Biochemist: The target is cytokinin riboside 5'-monophosphate phosphoribohydrolase from Alphaproteobacteria.

Its sequence is: MVFQMTKTVCIFCSTFNPENRFLDEVSHLSELFSEKKIDMVYGGGDKGLMGHAARSMIDKGVKVTGIVPKFLMKYIDRNIGFHKLIETTDMHERKMAMYSLSDIFLVLPGGIGTLDEMTEVLTWNQLGIHSKKVIIGNFEEFWTPYIDLLIHLNKYKFLSDLSRINYSVASNASDILRLIEAPDH

The starting 68-residue minibinder is: VAADYVAFDFGGVYFYFDKDDPYFTAKELRYIARLFERRAREKGNDPRFRRDFRAFFAAILRRNRERR

Co-folded model of the target and the binder:
């Protein structure tokens, strides 16, 4: 009962500097996370959109956990204000920790590393390794080409059944919150 | 991470957290428990490892109860 309303969201996004509209949406999202007492888990980076997301959440009192493999520990800002920091042995353990500690996966704009993370959690969902929501934050249609690719793969039957993958698409921070709060089955 | 953060070693996985607020979620405790189970099978019954595990959980359970 103590845990019923608390959700932990794992966020994947870019370490590159984004457009201002993406920054504004993430700032708004951090207000919503704070108001709803939603916790954040992420890869521990302090640059670009990722760093902005972490700082915005921390500044608004969201409990943020960074999960960083040993070989990347020298590149993180340990004073950013983590509620917890988890140093893992390697990238495999980092992925396992991020998945084990999260209720929901949220994908924000990003590059090839974000694409890798997004595709992996969708694949795990298809394989039944987890049944957790995957929310694609499609700010300004940033991920529309990827969503179209998924539809294309499904049309050729190279996906088991896209409608069975537990993912949703959001256009903005308010949509993201609505999907986070939607009932689980 | 604050200057007073402590680290616990769970077989190469380190948790850094505020020693004065050692609250852990059920998911975190289950993940930690799985790390310990894996390490126990690899290390056998190393008394130092088992002692550290018990001390960690006793501290967490006491602090979570005392917070409220």
């Amino acid at each position: 009962m103590v845990f019923q309303m608390t959700k932990t969201v794992c966020i994947f996004c870019s370490t590159f500097n984004p457009e201002n509209r993406f920054l504004d949406e993430v700032s708004h999202l951090s207000e919503l996370f704070s108001e709803k007492k939603i916790d954040m888990v992420y890869g521990g980076g302090d640059k670009g959109l990722m760093g902005h997301a972490a700082r915005s959440m921390i500044d608004k009192g969201v409990k943020v956990t960074g999960i960083v493999p040993k070989f990347l520990m020298k590149y993180i800002d340990r004073n950013i204000g983590f509620h917890k920091l988890i140093e893992t042995t390697d990238m495999h353990e980092r992925k396992m920790a991020m998945y084990s500690l999260s209720d929901i996966f949220l994908v924000l704009p990003g590059g090839i590393g974000t694409l890798d993370e997004m595709t992996e959690v969708l694949t795990w969902n298809q394989l039944g390794i987890h049944s957790k929501k995957v929310i694609i934050g499609n700010f300004e249609e940033f991920w529309t080409p990827y969503i179209d690719l998924l539809i294309h793969l499904n049309k050729y039957k190279f996906l088991s059944d896209l409608s069975r993958i537990n993912y949703s698409v959001a256009s903005n921070a308010s949509d993201i919150l609505r999907l986070i709060e939607a009932p689980d089955h | 991470v604050a200057a007073d953060y402590v680290a616990f070693d769970f077989g190469g996985v380190y948790f850094y957290f505020d020693k004065d607020d050692p609250y852990f979620t059920a998911k975190e405790l289950r993940y930690i428990a799985r790390l310990f189970e894996r390490r126990a099978r690899e290390k056998g019954n190393d008394p130092r490892f088992r002692r550290d595990f018990r001390a960690f959980f006793a501290a967490i359970l006491r602090r979570n109860r005392e917070r409220r």

Where does it sit?

Structural biologist: Alongside target strand K84–T88, and against the helix spanning H92–L101 and nearby loops. All structures here, and all verdicts on whether binding rises, falls or holds, are computed rather than measured. Mutations are in the binder, and each mutant is compared with the baseline, the best design so far.

Biochemist: What about G11→D + Y23→R + Y31→R?

Structural biologist: G11 grazes target T89, and Y23's backbone hydrogen-bonds to K84. Y31, on the binder's first helix, hydrogen-bonds to target E93 and rests against A97, S100 and L101. The mutant ranks far worse. It cannot be placed reliably; perhaps arginine suits that largely nonpolar patch poorly.

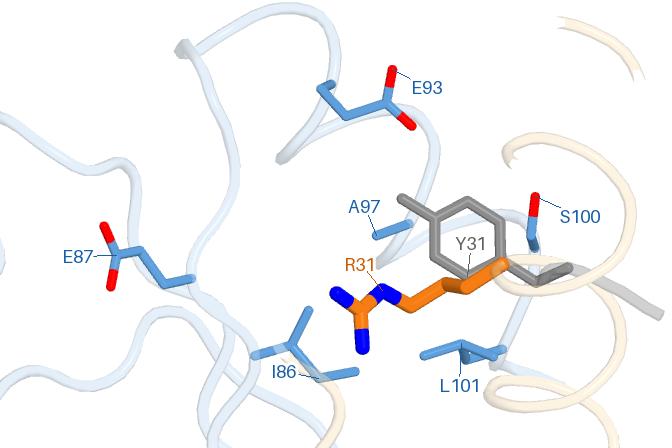
Y31→R is overlaid on the earlier pose near target E93, A97 and L101, with the old side chain gray, the new orange and target residues blue. Each close-up shows one of several predicted models, with close polar atoms joined by dashes; the text goes by what most predictions agree on, which may be fewer bonds.

Biochemist: And Y14→R + E28→I + Y31→W?

Structural biologist: Y14, on the binder's second strand, pairs backbones with target E87. Helix residue E28 salt-bridges target K84 and, like Y31, touches L101. Computed binding drops sharply. No dependable pose emerges, possibly because isoleucine cannot form that bridge or tryptophan is too bulky.

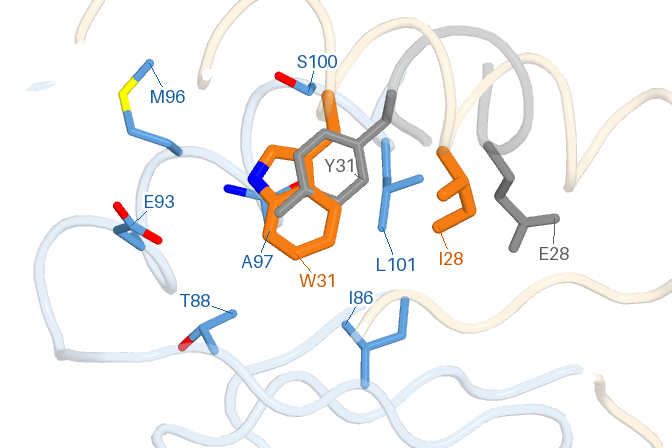
Y31→W + E28→I is shown with target I86, E93, A97 and L101.

Biochemist: How about V13→E + F15→L + Y31→E?

Structural biologist: Strand residues V13 and F15 lie against the target, V13 at T88 and E93, F15 at I86; Y31 also reaches E93. This scores far below the baseline. Its placement is uncertain, but two new carboxylates near target E93 could be repelled.

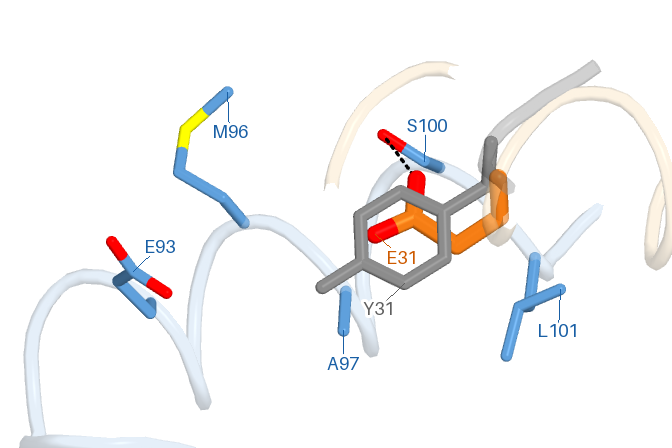
Y31→E appears beside target E93, A97, S100 and L101.

Biochemist: What does F15→L + Y16→D + A26→L do?

Structural biologist: F15 covers target I86, while Y16 pairs with and leans on L85 and hydrogen-bonds to E87. Helix residue A26 has no lasting contact. Predicted binding is greatly reduced. Without a trustworthy pose, I can only suspect the loss of both aromatic rings from the pairing strand.

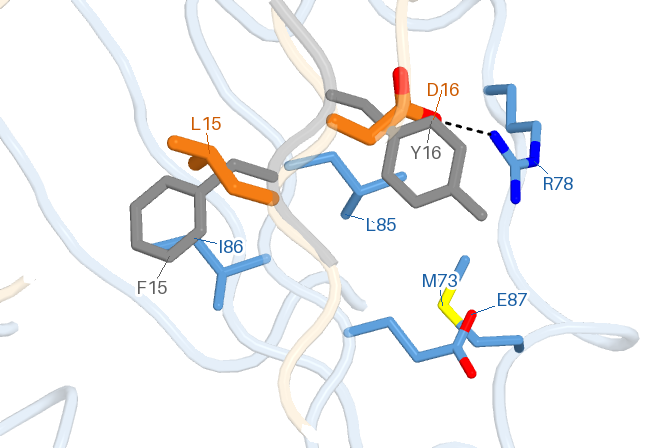
Y16→D + F15→L is drawn with target L85, I86 and E87.

Biochemist: And A2→R + Y14→I?

Structural biologist: Loop residue A2 has no steady partner, and Y14 lies along target E87. This ranks better and becomes the baseline. I14 keeps the pairing, and R2 brushes target R78 and G81. Binder D21 gains contacts with target K63 and H83, though some others disappear. Isoleucine's branched side chain may favor the strand shape, but neither mutation is tested alone.

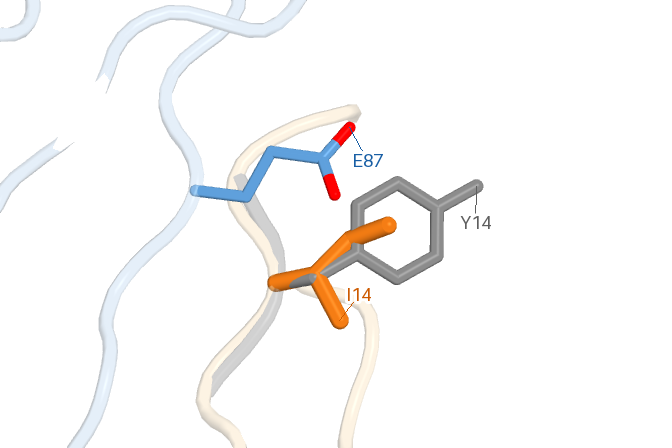
Y14→I is shown next to target E87.

Biochemist: What about I14→L + Y16→N + R38→M?

Structural biologist: I14 and Y16 pair with the target strand, and helix residue R38 salt-bridges target E93. Computed binding falls steeply. Backbone pairing survives, but N16 lacks the hydrogen bond to target E87 and M38 loses the bridge, suggesting that pairing alone is insufficient.

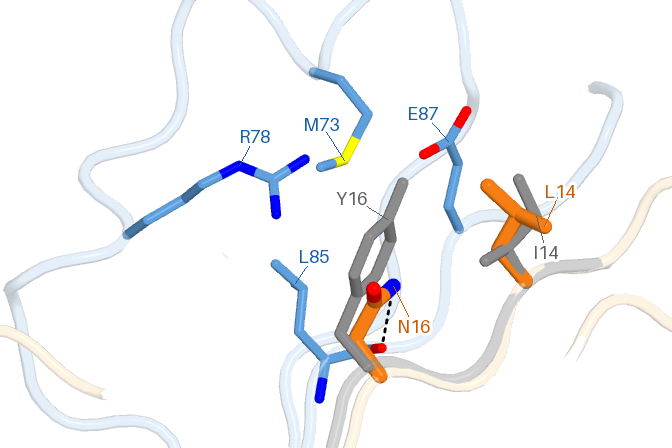
Y16→N + I14→L appears with target R78, L85 and E87.

Biochemist: And Y16→W + D21→E + K27→Y?

Structural biologist: Y16 bonds to target E87, and loop residue D21 meets K63 and H83. K27, on the helix, touches target L101 and salt-bridges D103. The mutant ranks worse. W16 loses the E87 bond, E21 disengages, and Y27 offers D103 an uncharged hydrogen bond. Its extra packing apparently cannot compensate.

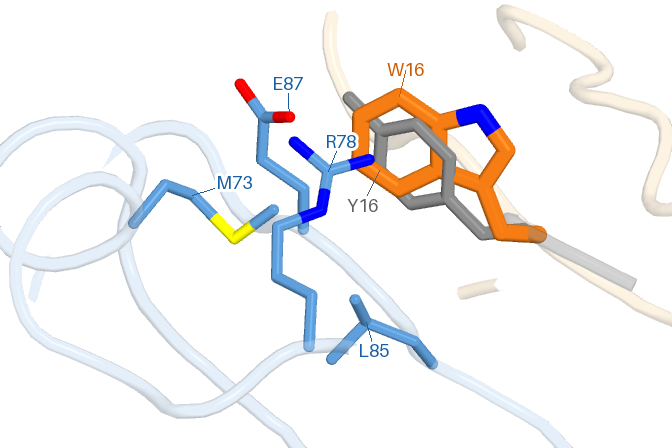
Y16→W is drawn among target M73, R78, L85 and E87.

Biochemist: How does F17→L + Y23→F + E28→R fare?

Structural biologist: All three meet target K84: strand residue F17 by packing, Y23 through its backbone, E28 by charge. It scores far below the baseline. No reliable pose results, though arginine facing that lysine plausibly turns attraction into repulsion.

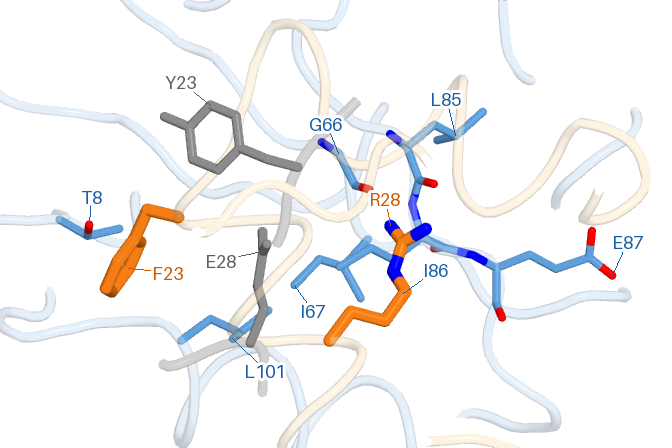
E28→R + Y23→F is overlaid on the earlier pose near target L85, I86 and L101.

Biochemist: And F17→V + D18→M + Y31→F?

Structural biologist: F17 touches target K84, its strand neighbor D18 skims H83, and Y31 bonds to E93. Predicted binding is improved, so all three carry forward. V17 keeps its contact, M18 settles against target H83, and F31 retains A97 and S100, while binder R39 gains a salt bridge to E93. The tyrosine hydroxyl seems dispensable, and nonpolar packing may explain the gain.

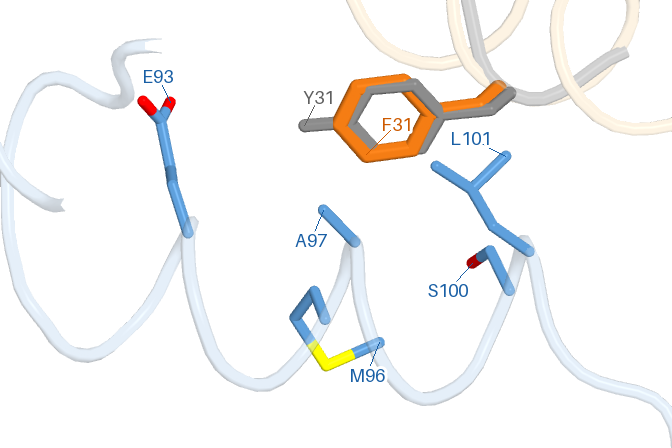
Y31→F is shown with target E93, M96, A97 and S100.

Biochemist: What of V13→A + K27→Q + R38→H?

Structural biologist: V13 rests on target T88, while K27 and R38 salt-bridge D103 and E93. This ranks far worse. A13 makes only glancing contacts, Q27 hydrogen-bonds to D103 without a charge, and H38 has no steady partner. Losing both bridges probably contributes.

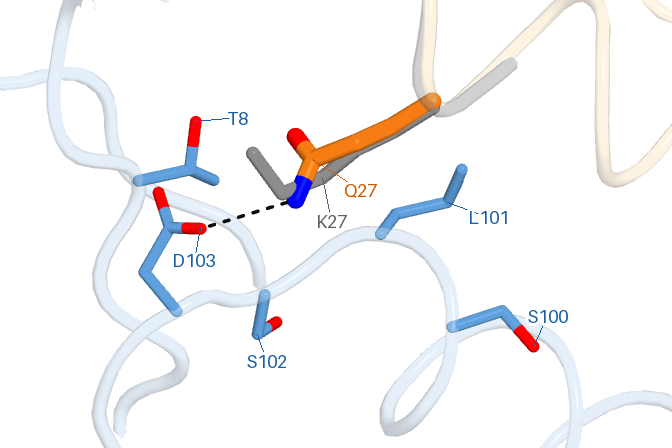
K27→Q appears near target L101, S102 and D103.

Biochemist: And V13→H + F15→V?

Structural biologist: These lie against target T88 and I86, respectively. Computed binding goes down markedly. Yet H13 gains a hydrogen bond to target E93, and V15 still touches I86. Valine may cover it too thinly, or histidine may crowd its neighbors; binder Y16's bond to E87 and R39's bridge also vanish.

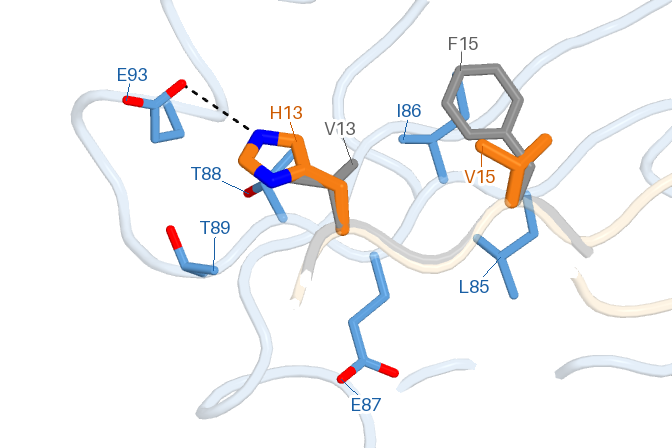
V13→H + F15→V is drawn with target I86, T88, T89 and E93.

Biochemist: How about I14→Y + K27→L?

Structural biologist: I14 pairs with target E87, and K27 reaches L101 and D103. The mutant scores below the baseline. Y14 preserves the pairing, and L27 touches target L101 and S102 but loses the salt bridge. That loss or the return to tyrosine could be responsible.

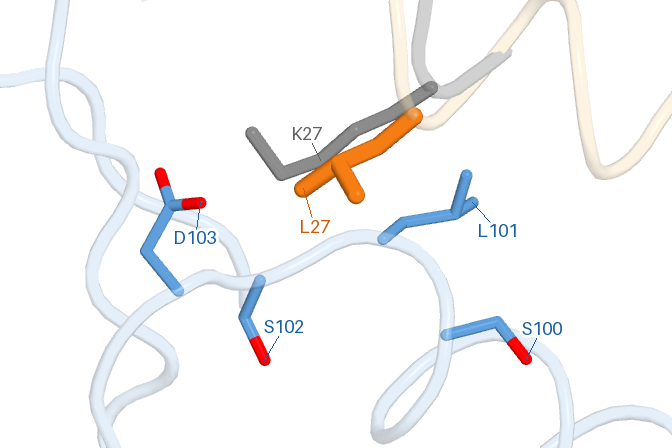
K27→L is shown beside target L101, S102 and D103.

Biochemist: And G12→H + M18→H + K27→F?

Structural biologist: Loop residue G12 grazes target E87 and T89, M18 leans on H83, and K27 bridges to D103. Predicted binding is reduced. The histidines gain backbone bonds to target T89 and H83, and F27 spreads over L101–D103. The salt bridges from binder K27 and R39 are gone, which may outweigh those additions.

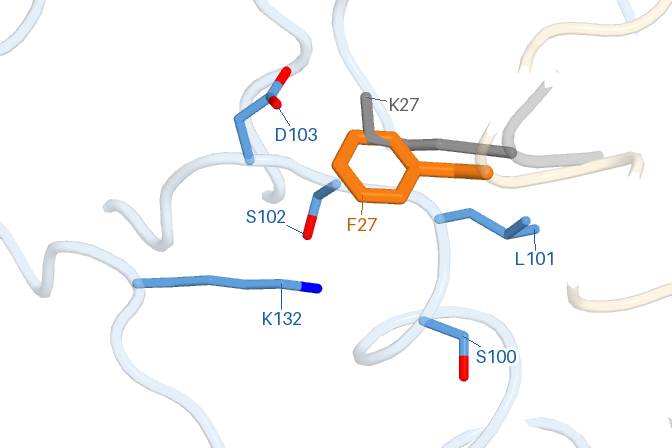
K27→F appears with target L101, D103 and K132.

Biochemist: What does V13→T + P22→A + R62→A do?

Structural biologist: V13 touches target T88; P22, in a loop, and R62, on the second helix, have no steady contacts. Computed binding goes up, making this the baseline. T13 hydrogen-bonds to target E93, and A22 nestles against H83 and K84. Binder M18 gains backbone pairing with H83, L35 meets E93, and R38 shifts from E93 to H92. Threonine's hydroxyl on a valine-like shape may help, as may a closer-fitting loop.

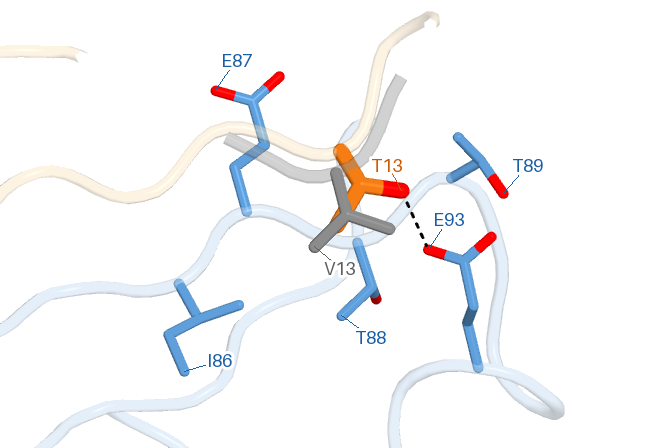
V13→T is drawn near target T88, T89 and E93.

Biochemist: And I14→L + E28→Y + F31→Y?

Structural biologist: I14 pairs with target E87, E28 bridges to K84, and F31 covers M96, A97 and S100. This ranks far worse. L14 keeps the pairing, Y28 hydrogen-bonds to target T65 and packs broadly, and Y31 regains the E93 bond. The missing K84 bridge is a plausible cause, though not isolated.

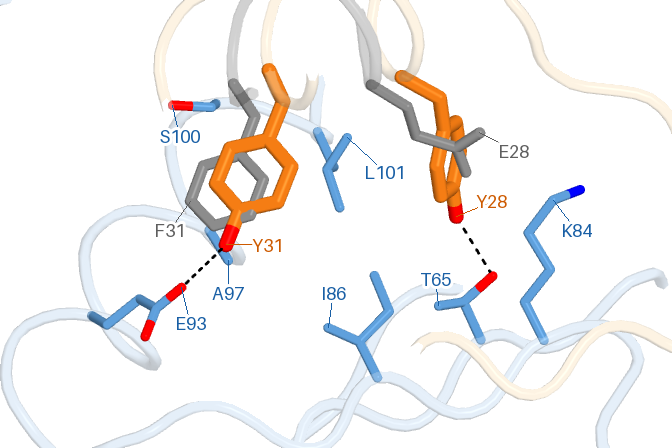
F31→Y + E28→Y is shown with target T65, K84, E93 and L101.

Biochemist: What about I14→H + K27→R + L35→D?

Structural biologist: I14 lies along target E87, K27 bridges to D103, and helix residue L35 touches E93. It scores below the baseline. H14 keeps the pairing and R27 the bridge, but D35 puts negative charge beside target E93, a likely penalty.

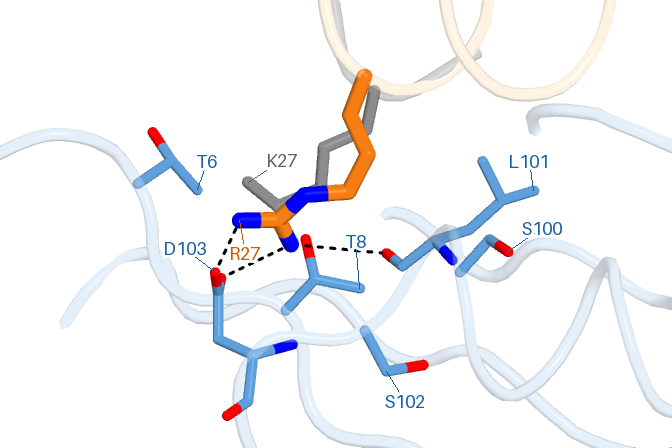
K27→R appears beside target S100, L101 and D103.

Biochemist: Which design is best overall?

Structural biologist: The one carrying A2→R + V13→T + Y14→I + F17→V + D18→M + P22→A + Y31→F + R62→A. It ranks far better than the start, with a confidently predicted interface.

Its sequence is: VRADYVAFDFGGTIFYVMKDDAYFTAKELRFIARLFERRAREKGNDPRFRRDFRAFFAAILARNRERR

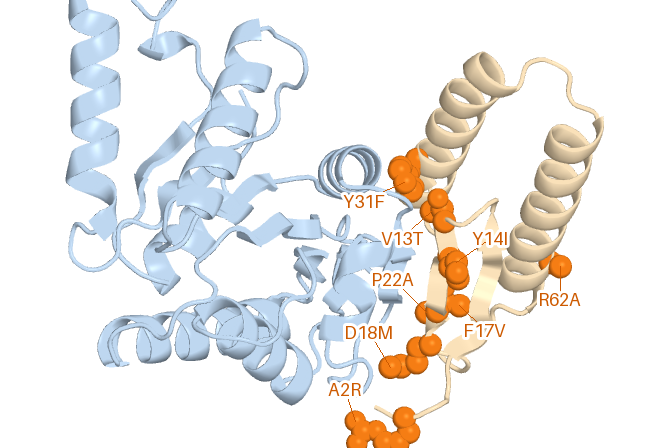
The whole final complex shows the target pale blue and the binder pale orange, with side chains that differ from the start as orange spheres.

Biochemist: What does this target want from a binder?

Structural biologist: Since mutations come in groups, individual preferences are inferences. The predictions favor a binder strand pairing with target H83, L85 and E87. It carries small, polar T13 toward target E93, branched I14, aromatic F15 over I86, and Y16 bonding to E87. Binder V17, M18 and A22 supply nonpolar contacts around target H83 and K84.

On the binder helix, they favor F31 against target M96, A97 and S100, uncharged L35, and complementary charges: binder K27 with target D103, E28 with K84, and R39 with E93. They disfavor shrinking binder positions 15 and 16, removing the charges at 27 and 28, putting charge at 31, and placing acids near target E93.